# Tuning a minibinder against a ChsH2 OB-fold protein

The starting design is a 91-residue minibinder whose first strand lies along an exposed target strand, joined to it by backbone hydrogen bonds. The target is a ChsH2 C-terminal OB-fold domain-containing protein from Pseudomonadota.

Target sequence: MSEKNKSDMLRAPFKLEYDYERSTGPIIGKFFEGLSNQQILGTKNGDNVYVPAAEFDPITYEHLSEFVELPETGTVKSFTWIDQPRKHHLINKPFAFALIQIDGATSSILHMITNCNDSDIEVGSRVKVSWSEEKTETIKDISHFELINE

Starting binder: GDKIMRFRFSLDVDELEIDPNDEDPKYTIKNGDLRFEDLSTGFEFDFKLKNFDNKFFDLLDEILYSFFFLSKEERQFIKDILEKLILKAFQ

Predicted starting complex, target first:
């Protein structure tokens, strides 16, 4: 049996910076309008509810146009802790980036969890939305999520 | 109206390793930084990558949906471009 050794591999450094531009369209646009009104909207197909709102069902590929409003609470599905925020982060203290499943949703949304310690967060932690005072019709209308007691 | 969203992702890898003899090539990121920015809002985050294999594309796919709201077709387009550029690094 031939086993590979380190000298048979190719190695190179690599740098990429890629900019991507897209229009929101009516479905994602309505999701953002919802955020500016302190509503979390998702698109629905039967038992599946997508937050962020999906224009096409990822399973059936059907175009989705039915919206439902979801609560402001959710569950941490995964996270990474940021001890030393960089200059370009929106926050200047330690925080977590987390995948958060809003109650009732099939999918997850990525956002910050703040005002907590690293030791306070785990998979399964409960969170709630903290809304921004400014209305921008962007993801920043959610300022952050905060841990809550069940 | 529709809004324009602008995103940037950056990958800075010290050492990308590939087996040239594999028909289904797999690569490993030995050390790297992966950064995502919403250029419209200034919202960003980054990851340190150590000994990351093809699961990197699974991570990328999830972030492109959950943070940038990209459709399956849009995510596949970006992943295809990135894969081409990664393979070009060995030419």
């Amino acid at each position: 049996m031939s086993e590979k050794n380190k000298s048979d591999m190719l190695r190179a450094p690599f740098k990429l910076e890629y900019d991507y531009e897209r229009s929101t369209g009516p479905i994602i646009g309505k999701f953002f309008e919802g955020l500016s009104n302190q509503q979390i909207l998702g698109t629905k197909n039967g038992d599946n509810v997508y937050v962020p709102a999906a224009e096409f069902d990822p399973i059936t590929y059907e175009h989705l146009s039915e919206f439902v409003e979801l609560p402001e609470t959710g569950t941490v599905k995964s996270f990474t802790w940021i001890d030393q925020p960089r200059k370009h982060h929106l926050i200047n203290k330690p925080f977590a980036f987390a995948l958060i499943q809003i109650d009732g949703a099939t999918s997850s949304i990525l956002h910050m969890i703040t005002n907590c310690n690293d030791s306070d967060i785990e998979v399964g932690s409960r969170v709630k939305v903290s809304w921004s005072e400014e209305k921008t019709e962007t993801i920043k209308d959610i300022s952050h999520f905060e841990l809550i007691n069940e | 109206g529709d809004k324009i969203m602008r995103f940037r992702f950056s990958l800075d890898v010290d050492e990308l390793e590939i087996d040239p003899n594999d028909e289904d090539p797999k690569y490993t990121i030995k050390n790297g930084d992966l950064r995502f920015e919403d250029l419209s809002t200034g919202f960003e985050f980054d990851f340190k990558l150590k000994n990351f294999d093809n699961k990197f594309f699974d991570l990328l796919d999830e972030i492109l949906y959950s943070f940038f709201f990209l459709s399956k077709e849009e995510r596949q387009f970006i992943k295809d471009i990135l894969e081409k550029l990664i393979l070009k690094a060995f030419q």

The strand pairing extends from target L10 to T24. The binder's second helix covers target F14, L16, Y18 and Y20, while its fourth strand and first helix meet a hydrophobic patch around target F97 and L110.

All structures and effects on binding are computed predictions, not measurements. Each trial makes substitutions in the binder and is compared with the baseline, the best design so far.

## Trial 1: R8I, P20Q, L85I

Binder R8 forms a salt bridge with target D19, P20 rests against target M9 and L10, and L85 touches target F14 and L16. The variant complex is predicted to bind less tightly than the baseline.

I8 cannot form the bridge, Q20 moves to target D8, and I85 retains only target F14. The strand pairing also slips, with binder L16 bonding to target L10 instead of A12. Any of these changes could contribute.

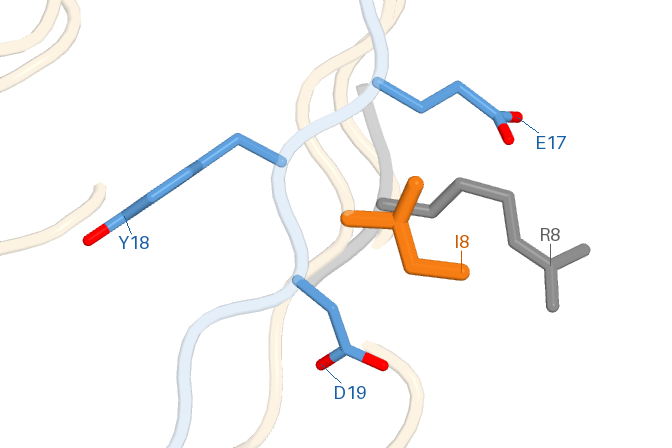
R8I near target E17, Y18 and D19, with the old side chain gray, the new one orange and target residues blue. Only one of the repeated predictions is pictured each time, with dashes for its possible hydrogen bonds; the text counts only contacts that most of the models share.

## Trial 2: D12N, F45Y

Binder D12 lies against target K15, and F45 against target F97 and L110. With these substitutions in place, predicted binding falls.

N12 only grazes target K15, and Y45 loses target L110. Removing a charge beside a lysine may be costly, as may adding a hydroxyl to a hydrophobic patch.

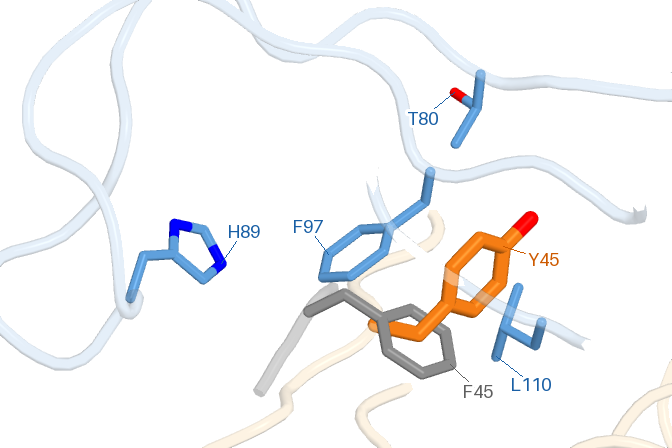
F45Y among target T80, H89, F97 and L110.

## Trial 3: I18L, F43M

Binder I18 pairs with target L10, while F43 contacts target L90, F97, H111 and M112. The computed outcome is no real change in binding.

L18 preserves the backbone bond, and M43 keeps those neighbours except target F97. A flexible hydrophobic chain apparently can replace this ring. The baseline stands.

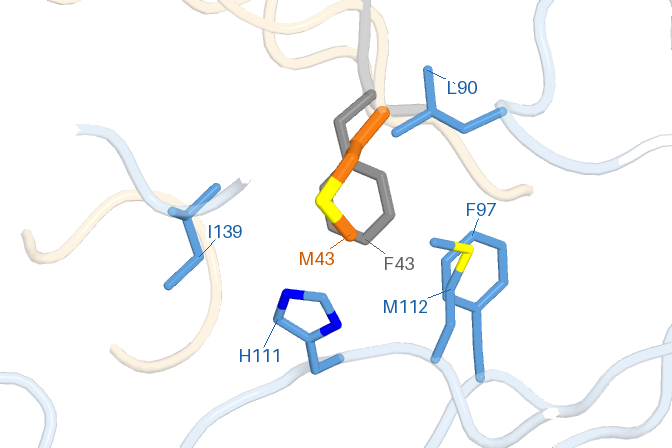
F43M beside target L90, F97, H111, M112 and I139.

## Trial 4: M5E, P20L

Binder M5 touches target R22, T24 and F32, and P20 touches target M9 and L10. The pair of substitutions is expected to weaken binding.

E5 gains a salt bridge with target R22 but leaves target F32. L20 stays against target L10 and adds a backbone bond to target D8. These new bonds may not repay the loss of methionine's hydrophobic contact or proline's rigidity.

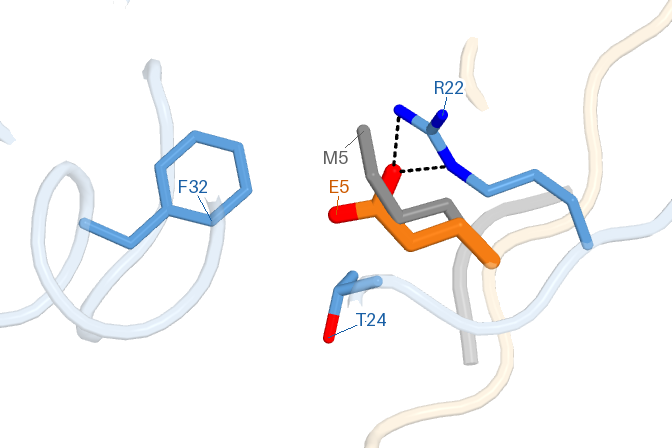
M5E near target R22, T24 and F32.

## Trial 5: I18K, D19N

Binder I18 sits against target L10, and D19 touches target M9 and forms a salt bridge with target K4. Under these substitutions, the modelled interface becomes neither stronger nor weaker.

The backbone of K18 now bonds to target D8, and N19 has no lasting contact. This end of the strand seems able to rearrange at little cost. Neither substitution is kept.

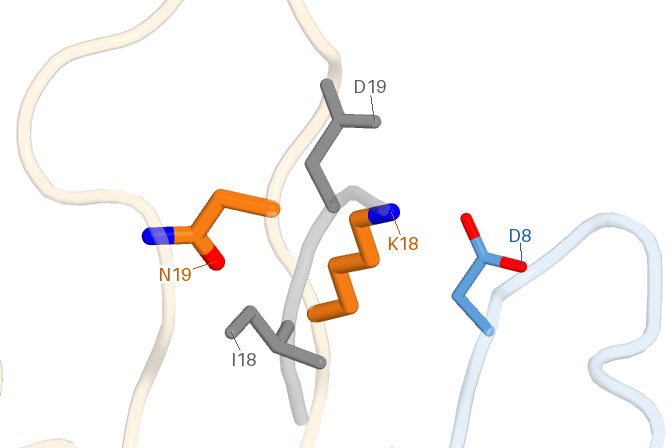
I18K and D19N near target D8, with the old binder superimposed on the new pose.

## Trial 6: K3R, L16I, F90Y

Binder K3 hydrogen-bonds to target T24, T136 and E137. Binder L16 pairs with target A12 and touches target F14, while F90 covers target L10 through A12. The variant is predicted to bind as tightly as the baseline, which is retained.

R3 still bonds to target T24 and E137. I16 loses its backbone bond but touches target A12 and F14, and Y90 keeps only target L10. The similar side chains probably preserve enough of the fit.

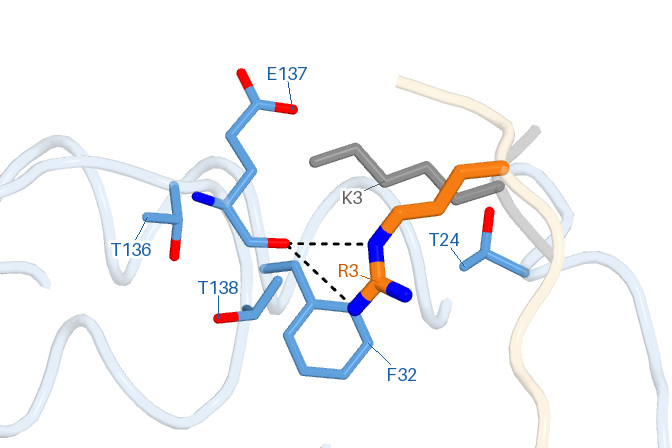
K3R with target T24, F32, T136, E137 and T138.

## Trial 7: F9I, T41S, F69A

Binder F9 pairs with and leans on target Y18, and T41 contacts target T138 and K140. Binder F69 touches target F32 and P52, its backbone bonding to target R22. With all three substitutions in place, predicted binding rises sharply, and the variant becomes the baseline.

I9 keeps only its backbone bond, S41 keeps threonine's contacts, and A69 keeps target P52. Elsewhere, binder M5 reaches target I28, L11 meets target L16, and D33 forms a salt bridge with target R86. Smaller side chains may let the surfaces settle together, although no substitution can be credited individually.

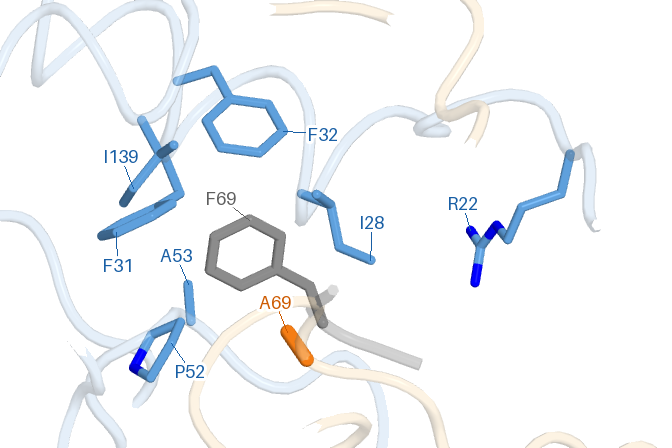
F69A among target R22, I28, F31, F32, P52, A53 and I139.

## Trial 8: D38N, K48R, A69D

Binder D38 grazes target I139, K48 lies near the likewise positive target R86, and A69 touches target P52. The computed outcome is a large loss of binding.

N38 and R48 make no persistent contacts. D69 gains hydrogen bonds to target R22 and E55, but brings its negative charge close to that glutamate. Binder S66 also loses its backbone bond to target L110. Repulsion at a previously nonpolar position is a plausible cause.

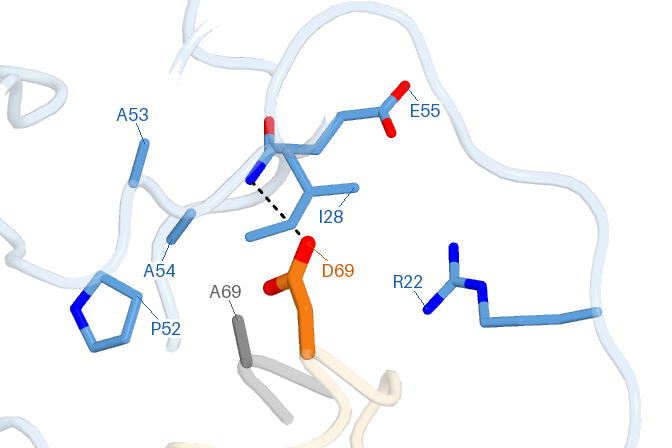
A69D near target R22, I28, P52, A53, A54 and E55.

## Trial 9: K3R, Y27F

Binder K3 bonds to target T24 and now forms a salt bridge with target E137, whereas Y27 has no stable target contact. These substitutions are expected to leave binding unchanged.

R3 reproduces lysine's interactions, and F27 makes no lasting contact either. Either positive side chain appears to serve at position 3, and the baseline remains.

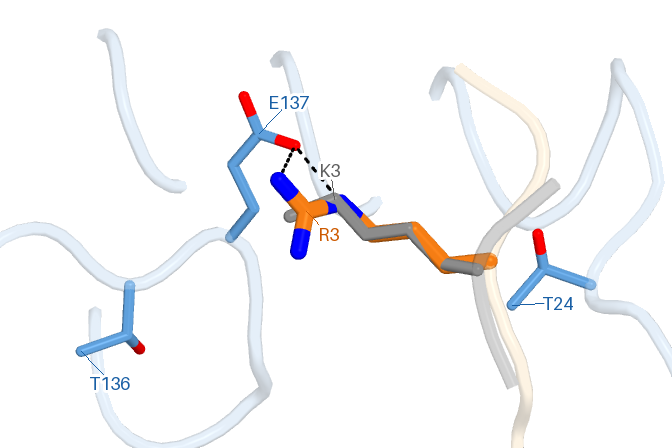
K3R beside target T24, T136 and E137.

## Trial 10: V13A, I18V

Binder V13 and I18 form backbone bonds with target F14 and L10, respectively. Under these substitutions, the predicted interface holds its strength.

Both bonds survive, probably because they depend little on side-chain size. The variant is not carried forward.

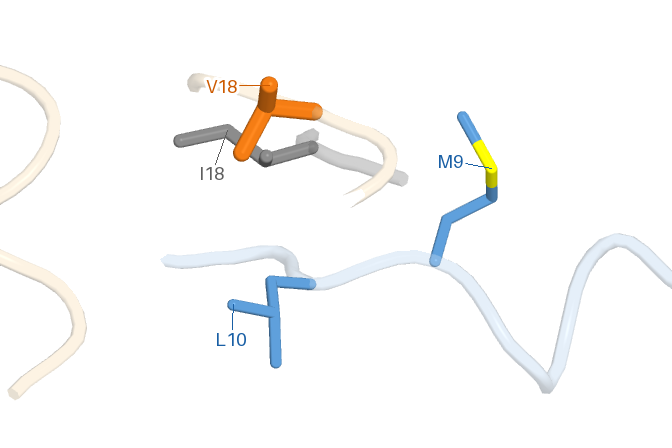
I18V beside target M9 and L10.

## Trial 11: D38M, S40H, E74D

Binder D38 and S40 lightly brush target I139 and T138. Binder E74 hydrogen-bonds to target Y20, lies along target R22 in a salt bridge, and sits near target E55. The variant is predicted to bind far less tightly than the baseline.

M38 and H40 find no regular partners. The shorter D74 keeps both polar interactions but no longer lies along the arginine. These modest changes do not explain so large a loss.

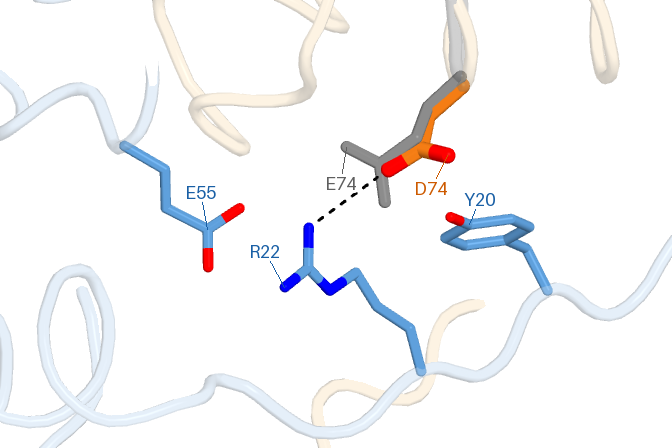
E74D near target Y20, R22 and E55.

## Trial 12: S10I, V13A

Binder S10 only skims target L16 and E17, and V13 pairs with target F14. With these substitutions in place, predicted binding rises, giving a new baseline.

I10 rests against target E17, while A13 preserves the backbone bond. Elsewhere, binder F52 reaches target F14 and Y65 reaches target P58. Because V13A brought no gain in trial 10, S10I is the likelier contributor. Isoleucine favors strand geometry and can cover the nonpolar stem of a glutamate.

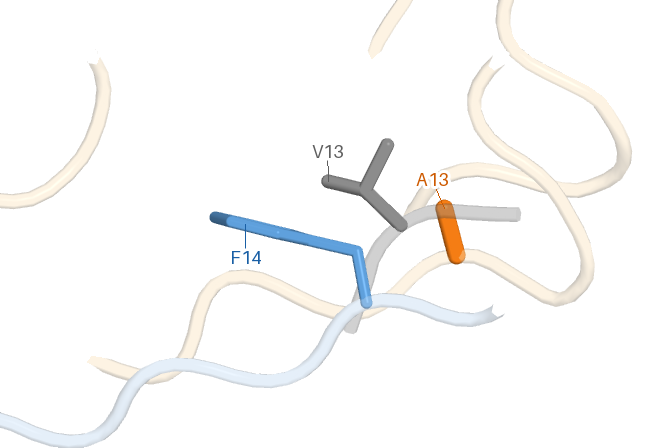
V13A beside target F14.

## Trial 13: R8M, L16Q, I81L

Binder R8 touches target E17 and forms its salt bridge with target D19. Binder L16 contacts target A12 and F14, and I81 contacts target Y18. The computed outcome is a loss of binding.

All three replacements keep their neighbours, but M8 lacks the salt bridge, as I8 did in trial 1. Q16 also sets a polar amide against target F14, where isoleucine was tolerated. Either change could be responsible.

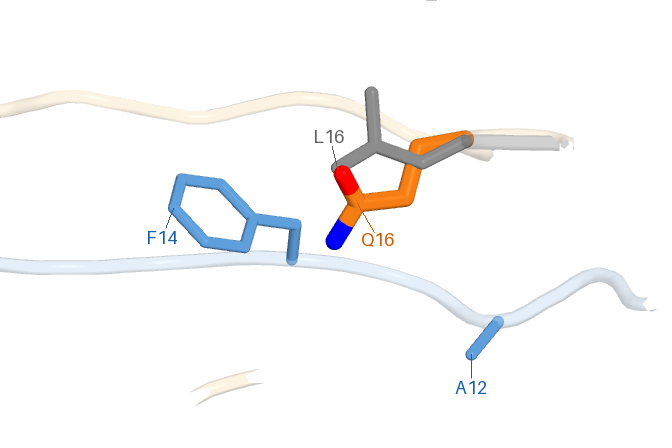
L16Q next to target A12 and F14.

## Trial 14: K3R, F67M

Binder K3 interacts with target T24, T136 and E137, while F67 spans target L110 and I139. The substitutions are expected to weaken binding.

R3 keeps its salt bridge but loses target T136. M67 touches only target L110, and neighbouring binder S66 loses its bond to target S108. Since K3R appeared harmless in trials 6 and 9, removal of the ring is the likelier cause.

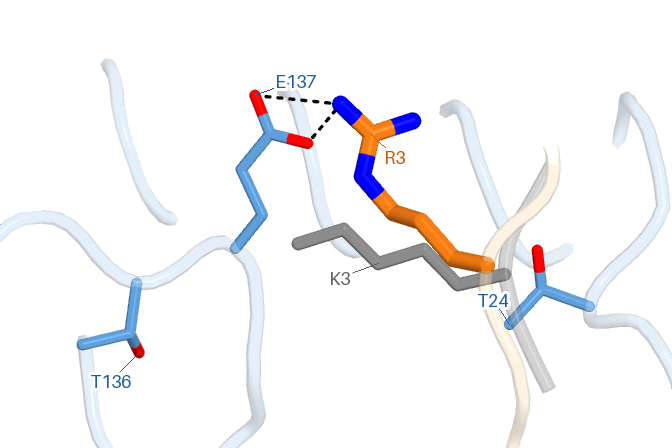
K3R with target T24, T136 and E137.

## Trial 15: E44D, F67L, L70Y

Binder E44 touches target H88, F67 touches target L110 and I139, and L70 touches target Y20. Under these substitutions, the modelled interface becomes much weaker.

D44 keeps its contact, and the bulkier Y70 adds target R22. Like methionine, L67 fails to reach target I139, and binder S66 again loses target S108. This supports a role for phenylalanine, although the other substitutions may deepen the loss.

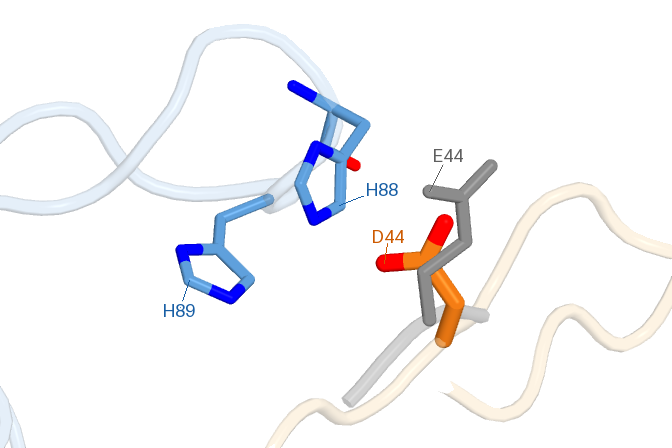
E44D beside target H88 and H89.

## The resulting design and what the target favors

The best design comes from trial 12 and carries F9I, S10I, V13A, T41S and F69A. It is predicted to bind far better than the starting design, with a confidently modelled interface.

Final binder: GDKIMRFRIILDADELEIDPNDEDPKYTIKNGDLRFEDLSSGFEFDFKLKNFDNKFFDLLDEILYSFFALSKEERQFIKDILEKLILKAFQ

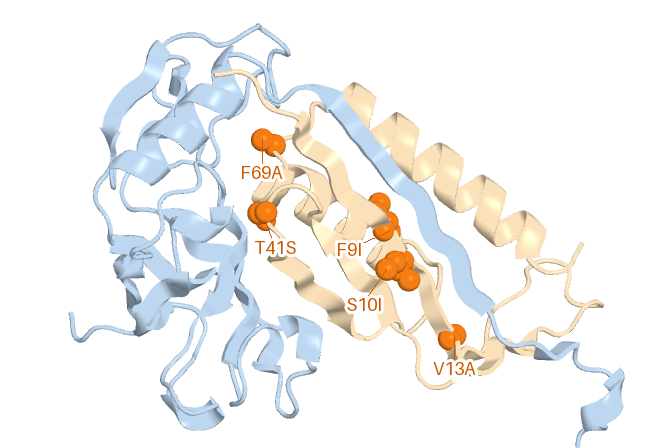
The final complex, with the target pale blue, the binder pale orange and side chains that differ from the start as orange spheres.

The predictions favor a binder strand paired along target L10 to T24, with hydrophobic cover for target F14, L16, Y18 and Y20. Along that strand, they favor a positive residue at position 3 for target E137, methionine at 5, arginine at 8 for target D19, isoleucine at 9 and 10, and a nonpolar residue at 16. Binder positions 13 and 18 are more permissive.

Across the rest of the interface, they favor phenylalanine or methionine at binder position 43, phenylalanine at 45 and 67 against target L110, and small residues at 41 and 69. Binder E74 holds target Y20 and R22.

The modelled losses argue against acids at binder positions 5 and 69, removal of R8's charge or F67's ring, and replacement of P20 or D38. Because substitutions were made in groups, each of these preferences remains an inference.